The target is a bacterial protein with a CopG-type ribbon-helix-helix domain. Its binding site combines an exposed β-strand with the helices that follow it, and the binder is an antibody Fv. All structures and outcomes here are computed predictions, untested by experiment.

Target sequence: MGSKREVRILPEKKKMGRPTDNPKGTPIHVRLDEEASTILNQYCEQKQVSKMEAARRGIKKLKDDLDK

Starting Fv: VH: EVQLVESGGGLVQPGGSLRLSCAASGFTFSYFTMNWVRQAPGKGLEWVGEIKGESDSYTTHYAESVKGRFTISRDDSKNSLYLQMNSLKTEDTAVYYCARFPDPNIVTISPDGDEAPWGQGTTVTVSS VL: DIVMTQTPLSLSVTPGQPASISCKSSQSLTKSNGQKYLNWVLQKPGQSPQRLIYEGSKRSSGVPDRFSGSGSGTDFTLKISRVEAEDVGVYYCMQMFTPITFGQGTKLEIK

Structure prediction before any mutation:
């Protein structure tokens, strides 16, 4: 799990919420099995994105599988 | 804003007891494993123990140096973490921090999902 | 318990020069799924610890790119490409398997 933390070596206030302070996202908190973890770690390494961002992308891809 | 604030430190005699609290805000407290870490004067960091979140049934683990003497608990309805310290020794003298450490097997999608905050610490002095 | 060994324990650096801190563990911190269980934490004078690097190489939000983490298995390195005065403090490596353990710390000073 990739966690971001405000670091005091930078004199700014801790990281405030996302720049898009639009609607509050639906919180998701999901334990991964080993296969999902492997896929997610590989994807994050290849695309240089956080686990949170990779998971969002994965959820959005479910759109392609939705019935009409 | 994500915050952790410790309290309850003080001066106590060897063999005594003390209860520390950590108030959390700005995140879904029940999701996360919470940790206690201490730092003796002039020394490095030492992990004291953890208590898992709701999805892991609040399981606890302790450093060997404190097993049987310290108990970690939480009250998710109050967003609070506790450390009950019994049979205190002079070597327990330290600043005590609460911290949220990520569980690498869990993905959390929320504005604070990747944060790993530490509190400001509370000082415990065990002295005759 | 996994033993974490940091070298050096103290480092005095001229501003603008690079710094490198080594962390070695008694057991591998890299799982077969590629997950690295190694973080770097900085404690500035008079402050609480703060995470700098997680999962071996990922920078926490707000950490300048002059900080980099690398390594796998039992050997990890934190590098600062150009040390600045604000970088003073004690750097700890931290392994994330239970029970969690820290290196001894490396005190960084400006000479």
């Amino acid at each position: 799990m990739g966690s971001k933390r405000e670091v005091r070596i930078l004199p700014e206030k801790k990281k405030m919420g996302r720049p898009t302070d639009n609607p509050k996202g639906t919180p998701i908190h999901v334990r991964l099995d080993e296969e999902a973890s492997t896929i997610l770690n590989q994807y994050c390494e290849q695309k240089q994105v956080s686990k949170m961002e990779a998971a969002r992308r994965g959820i959005k891809k479910l759109k392609d599988d939705l019935d009409k | 804003e994500v915050q952790l604030v410790e309290s309850g430190g003080g001066l106590v005699q060897p063999g005594g007891s003390l209860r520390l609290s950590c108030a959390a805000s700005g995140f879904t407290f029940s999701y996360f494993t919470m940790n206690w870490v201490r730092q003796a004067p002039g020394k490095g960091l030492e992990w004291v123990g953890e208590i898992k979140g709701e999805s892991d049934s609040y399981t606890t683990h302790y450093a060997e140096s404190v097993k049987g003497r310290f108990t970690i608990s939480r009250d998710d309805s109050k967003n609070s973490l506790y450390l009950q310290m019994n049979s205190l020794k002079t070597e327990d003298t330290a600043v005590y921090y609460c911290a949220r450490f990520p569980d690498p097997n869990i993905v959390t999608i929320s504005p604070d999902g990747d944060e790993a905050p530490w509190g400001q610490g509370t000082t415990v002095t065990v002295s005759s | 318990d996994i033993v974490m060994t940091q070298t050096p324990l103290s480092l005095s650096v001229t501003p603008g020069q690079p710094a490198s801190i080594s962390c070695k563990s008694s057991q591998s911190l890299t799982k077969s799924n590629g997950q690295k269980y190694l973080n770097w934490v900085l404690q500035k004078p008079g402050q609480s610890p703060q995470r700098l690097i997680y999962e071996g190489s990922k920078r926490s939000s707000g950490v300048p790119d002059r900080f980099s983490g690398s390594g796998s298995g039992t050997d990890f390195t934190l590098k600062i490409s150009r040390v600045e005065a604000e970088d003073v403090g004690v750097y700890y490596c931290m392994q994330m398997f239970t029970p969690i353990t820290f290196g001894q710390g490396t005190k960084l000073e400006i000479k």

Binder residues are marked HC or LC for heavy or light chain, and unmarked residues are the target's. Numbering is sequential along each chain.

At the start, CDR-H3 runs alongside the target strand, with HC Asn105, HC Val107 and HC Ile109 pairing backbone to backbone with Leu32, Val30 and Ile28. HC Asp56 and HC Asp103 form salt bridges to Arg31, while the light chain meets the helices. Each design is built on and compared with the reference, the best design so far.

## Design 1: HC N105H + HC D114E

HC Asn105 makes a backbone hydrogen bond with Leu32, and HC Asp114 only grazes Ser50 and Met52. Swapping in histidine and glutamate is predicted to leave a weaker binder. No reliable pose emerges, so the contacts cannot say which mutation is responsible.

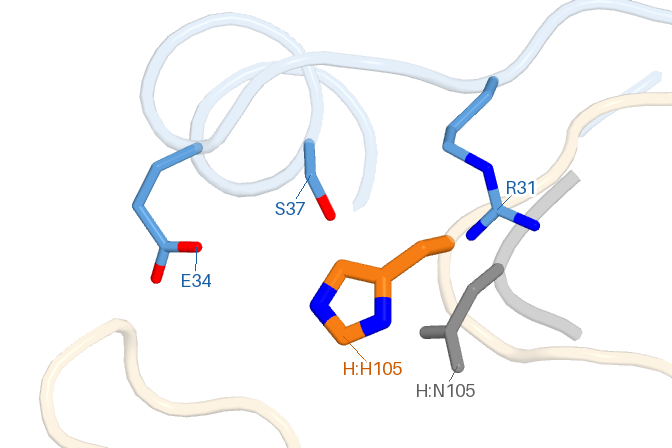
HC N105H near Arg31, Glu34 and Ser37, with the old side chain gray, the new one orange and target residues blue. Each close-up shows one of several predicted models, with close polar atoms joined by dashes; only those that persist from model to model count as bonds in the text.

## Design 2: HC T108A + LC Q35Y

HC Thr108 hydrogen bonds to His29, and LC Gln35, in CDR-L1, to Lys51. The pair probably leaves the Fv binding less tightly, according to the prediction, and its placement becomes uncertain. Alanine lacks the hydroxyl and tyrosine may crowd the helices, but their effects cannot be separated.

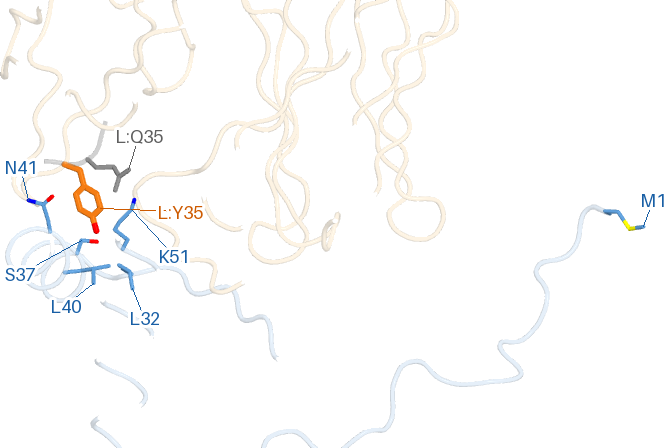
LC Q35Y with Leu32, Ser37, Leu40, Asn41 and Lys51.

## Design 3: HC Y31W

HC Tyr31, in CDR-H1, rests against His29 and makes a backbone hydrogen bond to it. Carrying tryptophan, the Fv is predicted to bind better, and it becomes the reference. The pose shifts, the His29 contacts persist, and the indole also reaches Pro27 and Ile28. The larger ring likely helps by covering more of the strand.

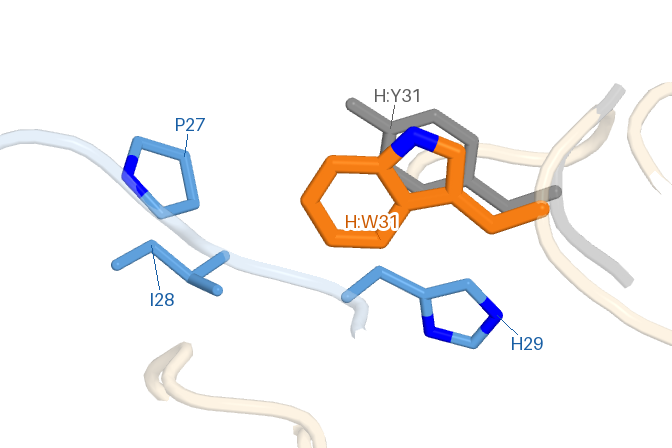
HC Y31W with Pro27, Ile28 and His29.

## Design 4: HC D56Q

HC Asp56, in CDR-H2, forms a salt bridge with Arg31. The prediction is that the glutamine variant may well bind less tightly than the reference. It still hydrogen bonds to Arg31, but a neutral amide is presumably a poorer partner for arginine than a carboxylate. LC Gln50 also loses contact with Val7 as the pose moves.

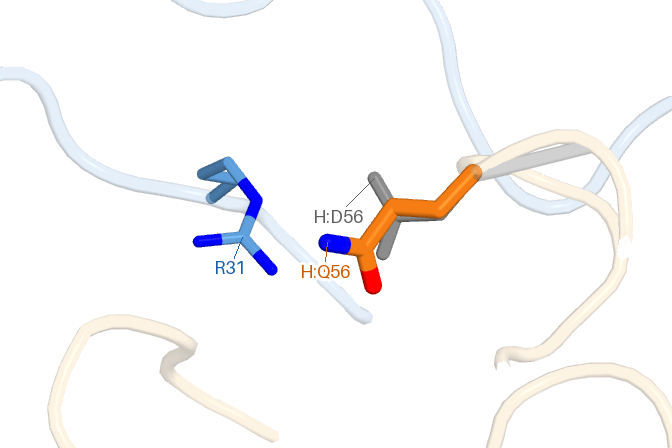
HC D56Q beside Arg31, with the old binder overlaid on the new pose.

## Design 5: LC S61R

LC Ser61, in CDR-L2, has no stable contact with the target. I'd call arginine here neutral for predicted binding, and the reference stands. It finds no lasting partner either, which may explain the indifference. The pose shifts and LC Gln50 again leaves Val7, so that contact seems to matter little.

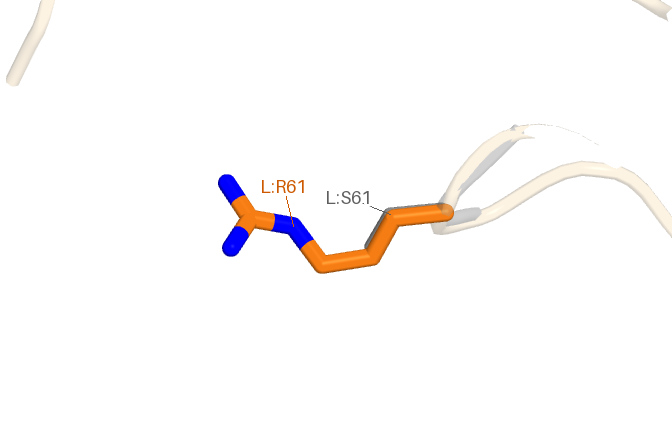
LC S61R, with the old binder overlaid on the new pose and no target residue near enough to draw.

## Design 6: HC I106L

HC Ile106, in CDR-H3, lies against His29, Val30 and Arg31. It is changed to leucine, and what follows is a large predicted impairment, with no dependable pose. The two residues are equal in size and similarly hydrophobic, so shape is the likely issue: β-branched isoleucine favors an extended backbone and may fit the strand more closely.

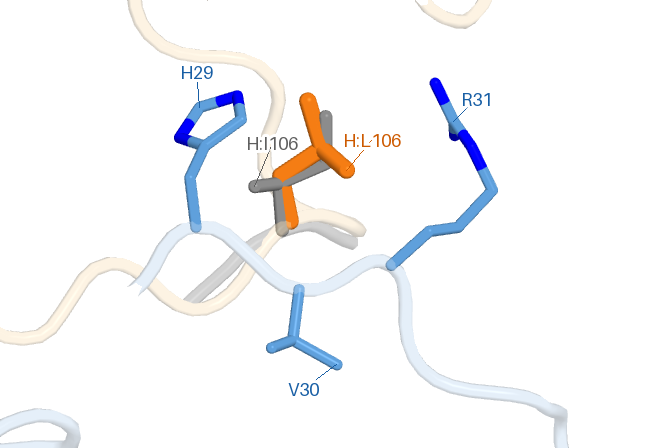
HC I106L overlaid on the earlier pose, with His29, Val30 and Arg31.

## Design 7: HC T108L

HC Thr108 hydrogen bonds to His29 from within the paired stretch of CDR-H3. Swapping in leucine is expected to leave a far weaker binder. The complex no longer settles into a clear arrangement, plausibly because leucine removes both the hydroxyl and the β-branch while adding bulk.

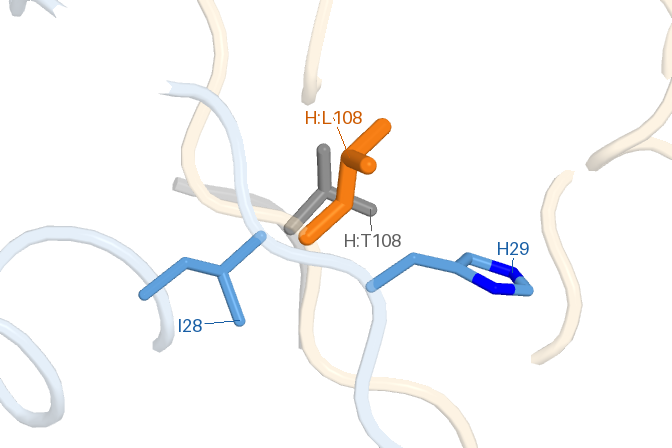
HC T108L with Ile28 and His29.

## Design 8: HC W31H

HC Trp31 covers Pro27, Ile28 and His29. Histidine probably loosens binding, as modelled. It keeps Pro27 and His29, including the backbone hydrogen bond, but loses Ile28. The shifted pose brings HC Ser110 against Pro27 and parts LC Gln50 from Val7. With both histidine and tyrosine ranking below tryptophan, ring area seems to count here.

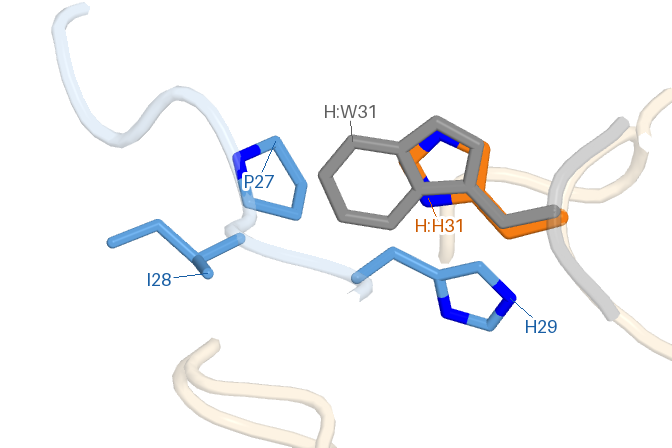
HC W31H with Pro27, Ile28 and His29.

## Design 9: HC S110F

HC Ser110, just past the paired stretch, brushes Pro27 and Met52. Carrying phenylalanine, the Fv is predicted to bind far worse than the reference. It cannot be placed with confidence. Serine's light contacts do not explain so large a loss, though the loop may have no room for a ring.

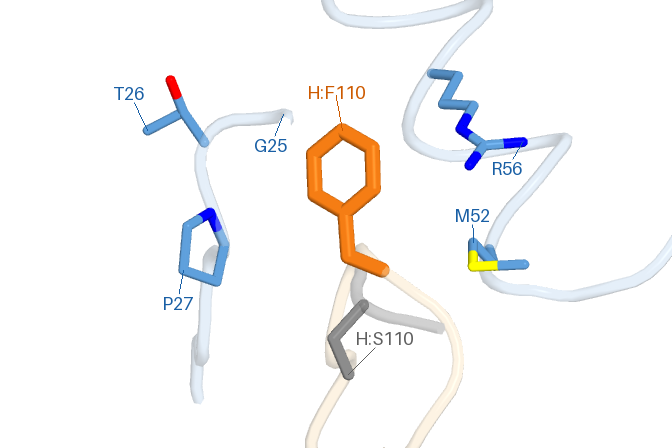
HC S110F among Gly25, Thr26, Pro27, Met52 and Arg56.

## Design 10: HC S110K

The same serine, at the edge of Pro27 and Met52, now becomes lysine. Taken alone, this variant is computed to bind far less tightly, again without a trustworthy pose. A flexible cation fares as poorly as an aromatic ring, which suggests that size is the common problem.

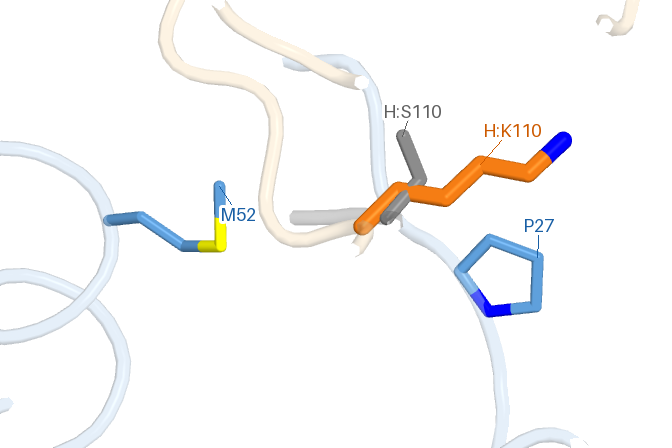
HC S110K overlaid on the earlier pose, with Pro27 and Met52.

## Design 11: HC S55M + LC K58R

HC Ser55, in CDR-H2, makes no consistent contact, while LC Lys58, in CDR-L2, sits near the like charge of Lys51. I'd call this pair a winner for predicted binding, and both mutations join the reference. In the adjusted pose, methionine lies against His29 and Arg31, and arginine hydrogen bonds to the Cys44 backbone. The added packing, the new hydrogen bond or both could account for the gain.

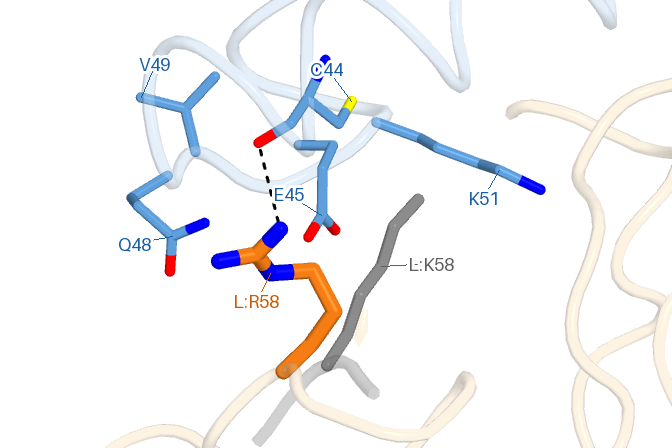
LC K58R with Cys44, Glu45, Gln48, Val49 and Lys51.

## Design 12: LC E55I

LC Glu55, in CDR-L2, forms a salt bridge with Lys51. It is changed to isoleucine, and predicted binding suffers. Isoleucine holds no steady contact, and the interface rearranges: HC Val107 leaves Lys51, and LC Arg58 trades its Cys44 bond for contact with Val49 and Ser50. Depriving Lys51 of its counter-charge is the likeliest cause.

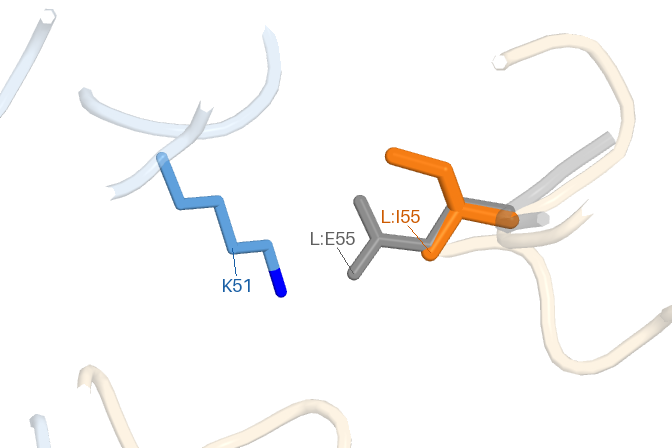
LC E55I beside Lys51.

## Design 13: HC P104D + HC T108L

HC Pro104 makes a backbone hydrogen bond to Lys51, and HC Thr108 bonds to His29. Swapping in aspartate and leucine is predicted to leave a much weaker binder. HC Asp104 makes its backbone bond to Arg31 instead, and HC Leu108 merely skims Ile28 and Met52. The shifted pose gains hydrogen bonds to Ser37 but loses, among others, the salt bridge from HC Asp103 to Arg31. HC T108L was very costly alone and may explain much of this, leaving the role of HC P104D unclear.

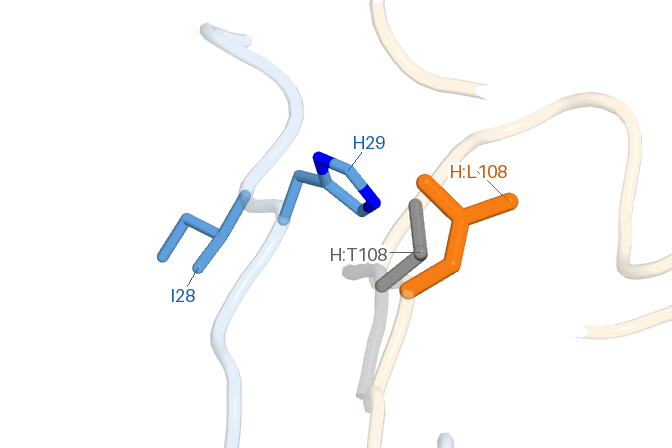
HC T108L in the double mutant, with Ile28 and His29.

## Design 14: LC S61Y

LC Ser61 still has no regular partner on the target. Tyrosine probably leaves modelled binding about as tight, and it is not carried forward. The ring meets Lys15, Arg18 and Pro19, and HC Asp114 and HC Glu115 gain salt bridges to Arg18, while LC Arg58 loses its Cys44 bond. The new contacts involve the target's N-terminal stretch, which may be too mobile to repay them.

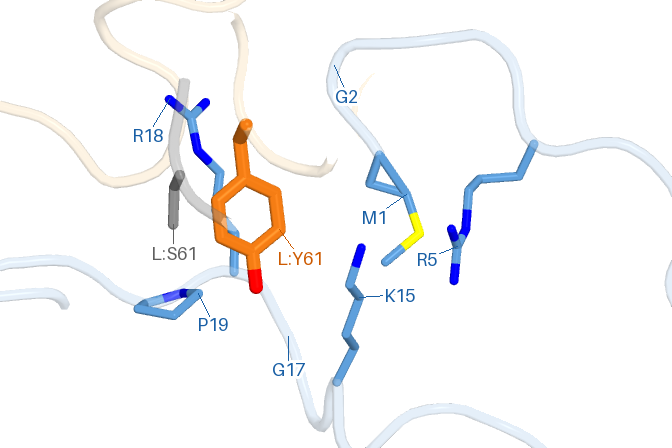
LC S61Y with N-terminal target residues including Lys15, Arg18 and Pro19.

## Design 15: HC P117Y + LC R58I

HC Pro117, at the end of CDR-H3, has no stable target contact, and LC Arg58 bonds to the Cys44 backbone. Carrying both mutations, the Fv is predicted to bind worse than the reference. Tyrosine finds no partner, and isoleucine leans on Cys44 and Glu45. Some contacts form elsewhere, but CDR-L1 loses hydrogen bonds to Asn41 and Lys51. Either that disturbed polar network or a loop loosened by losing proline could be responsible.

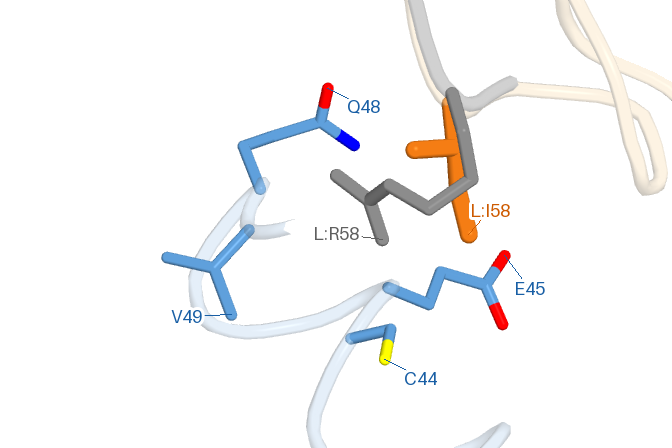
LC R58I with Cys44, Glu45, Gln48 and Val49, the old binder overlaid on the new pose.

## Design 16: HC I106Q

In the current reference, HC Ile106 lies against His29 and Arg31. Taken alone, the glutamine variant may well bind less tightly, by the prediction. It touches both residues in a shifted pose and even adds a hydrogen bond to His29, so the contacts do not explain the loss. Like leucine, glutamine lacks the β-branch that may steady this strand.

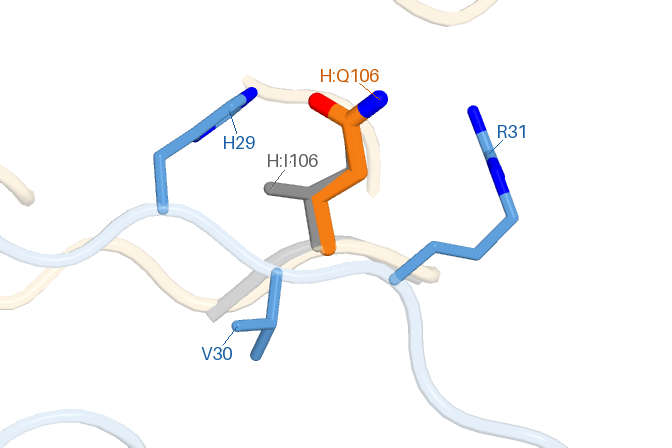
HC I106Q with His29, Val30 and Arg31.

## Design 17: LC Q35N

LC Gln35 hydrogen bonds to Lys51, and asparagine offers the same amide one methylene shorter. I'd call it a winner for predicted binding, and it becomes the reference. LC Asn35 bonds to both Asn41 and Lys51. LC Arg58 exchanges its Cys44 backbone bond for one to Asn41 and settles against Lys51, despite the like charge. The shorter amide seems to allow a better connected polar network across the helices.

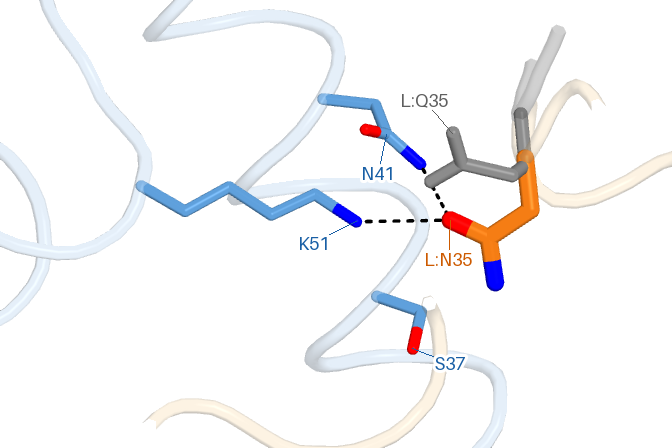
LC Q35N with Ser37, Asn41 and Lys51.

## Design 18: HC N105T + HC V107T

HC Asn105 pairs with the Leu32 backbone, while HC Val107 pairs with Val30 and rests against Leu32 and Lys51. Both are changed to threonine, and what follows is a predicted impairment. The backbone bonds survive, HC Thr105 adds a hydrogen bond to Arg31 and HC Met55 regains contact with it, but HC Thr107 loses Lys51. A hydroxyl in valine's largely nonpolar niche is a plausible cost, though neither mutation is tested alone.

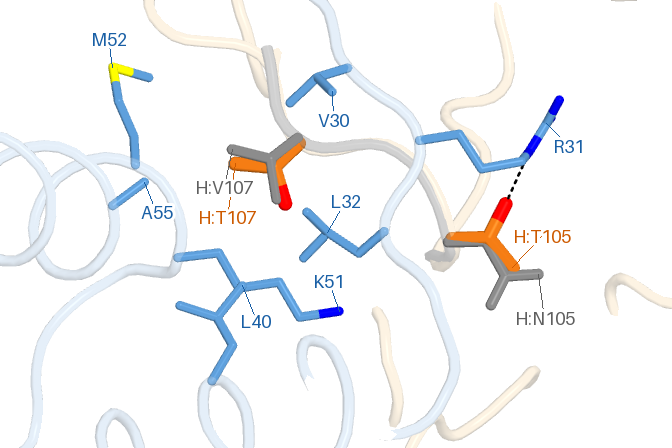
HC N105T + HC V107T with Val30, Arg31, Leu32, Leu40, Lys51, Met52 and Ala55.

## The final design and what the target wants

Design 17 ranks highest. It carries HC Y31W + HC S55M + LC Q35N + LC K58R and is predicted to bind far better than the start.

Final Fv: VH: EVQLVESGGGLVQPGGSLRLSCAASGFTFSWFTMNWVRQAPGKGLEWVGEIKGEMDSYTTHYAESVKGRFTISRDDSKNSLYLQMNSLKTEDTAVYYCARFPDPNIVTISPDGDEAPWGQGTTVTVSS VL: DIVMTQTPLSLSVTPGQPASISCKSSQSLTKSNGNKYLNWVLQKPGQSPQRLIYEGSRRSSGVPDRFSGSGSGTDFTLKISRVEAEDVGVYYCMQMFTPITFGQGTKLEIK

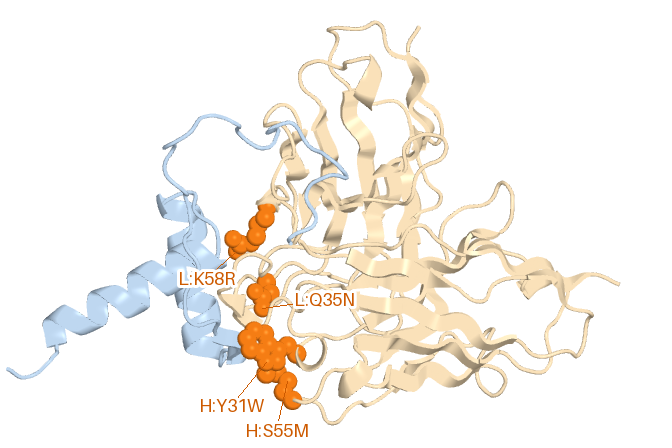
The whole final complex, with the target pale blue, the binder pale orange and side chains that differ from the start as orange spheres.

The predictions favor a CDR-H3 that pairs with the target strand from Ile28 to Leu32 using β-branched residues. HC Ile106 lies over His29 and Arg31, HC Val107 meets Leu32 and Lys51, and HC Thr108 hydrogen bonds to His29. HC Ile109, never varied here, sits against Ile28, Met52, Ala55 and Arg56. Beside this core, they favor a broad aromatic ring at HC 31 and a small residue at HC 110.

They also favor acidic partners for the site's positive charges, with HC Asp56 and HC Asp103 at Arg31 and LC Glu55 at Lys51, and a short amide at LC 35 to bridge Asn41 and Lys51. HC Met55 and LC Arg58 are supported as a pair.

The changes to avoid are bulk at HC 110, loss of β-branching at HC 106 or HC 108, and removal of the charges at HC 56 or LC 55. Reaching the target's N-terminal stretch from LC 61 adds contacts but brings no predicted gain.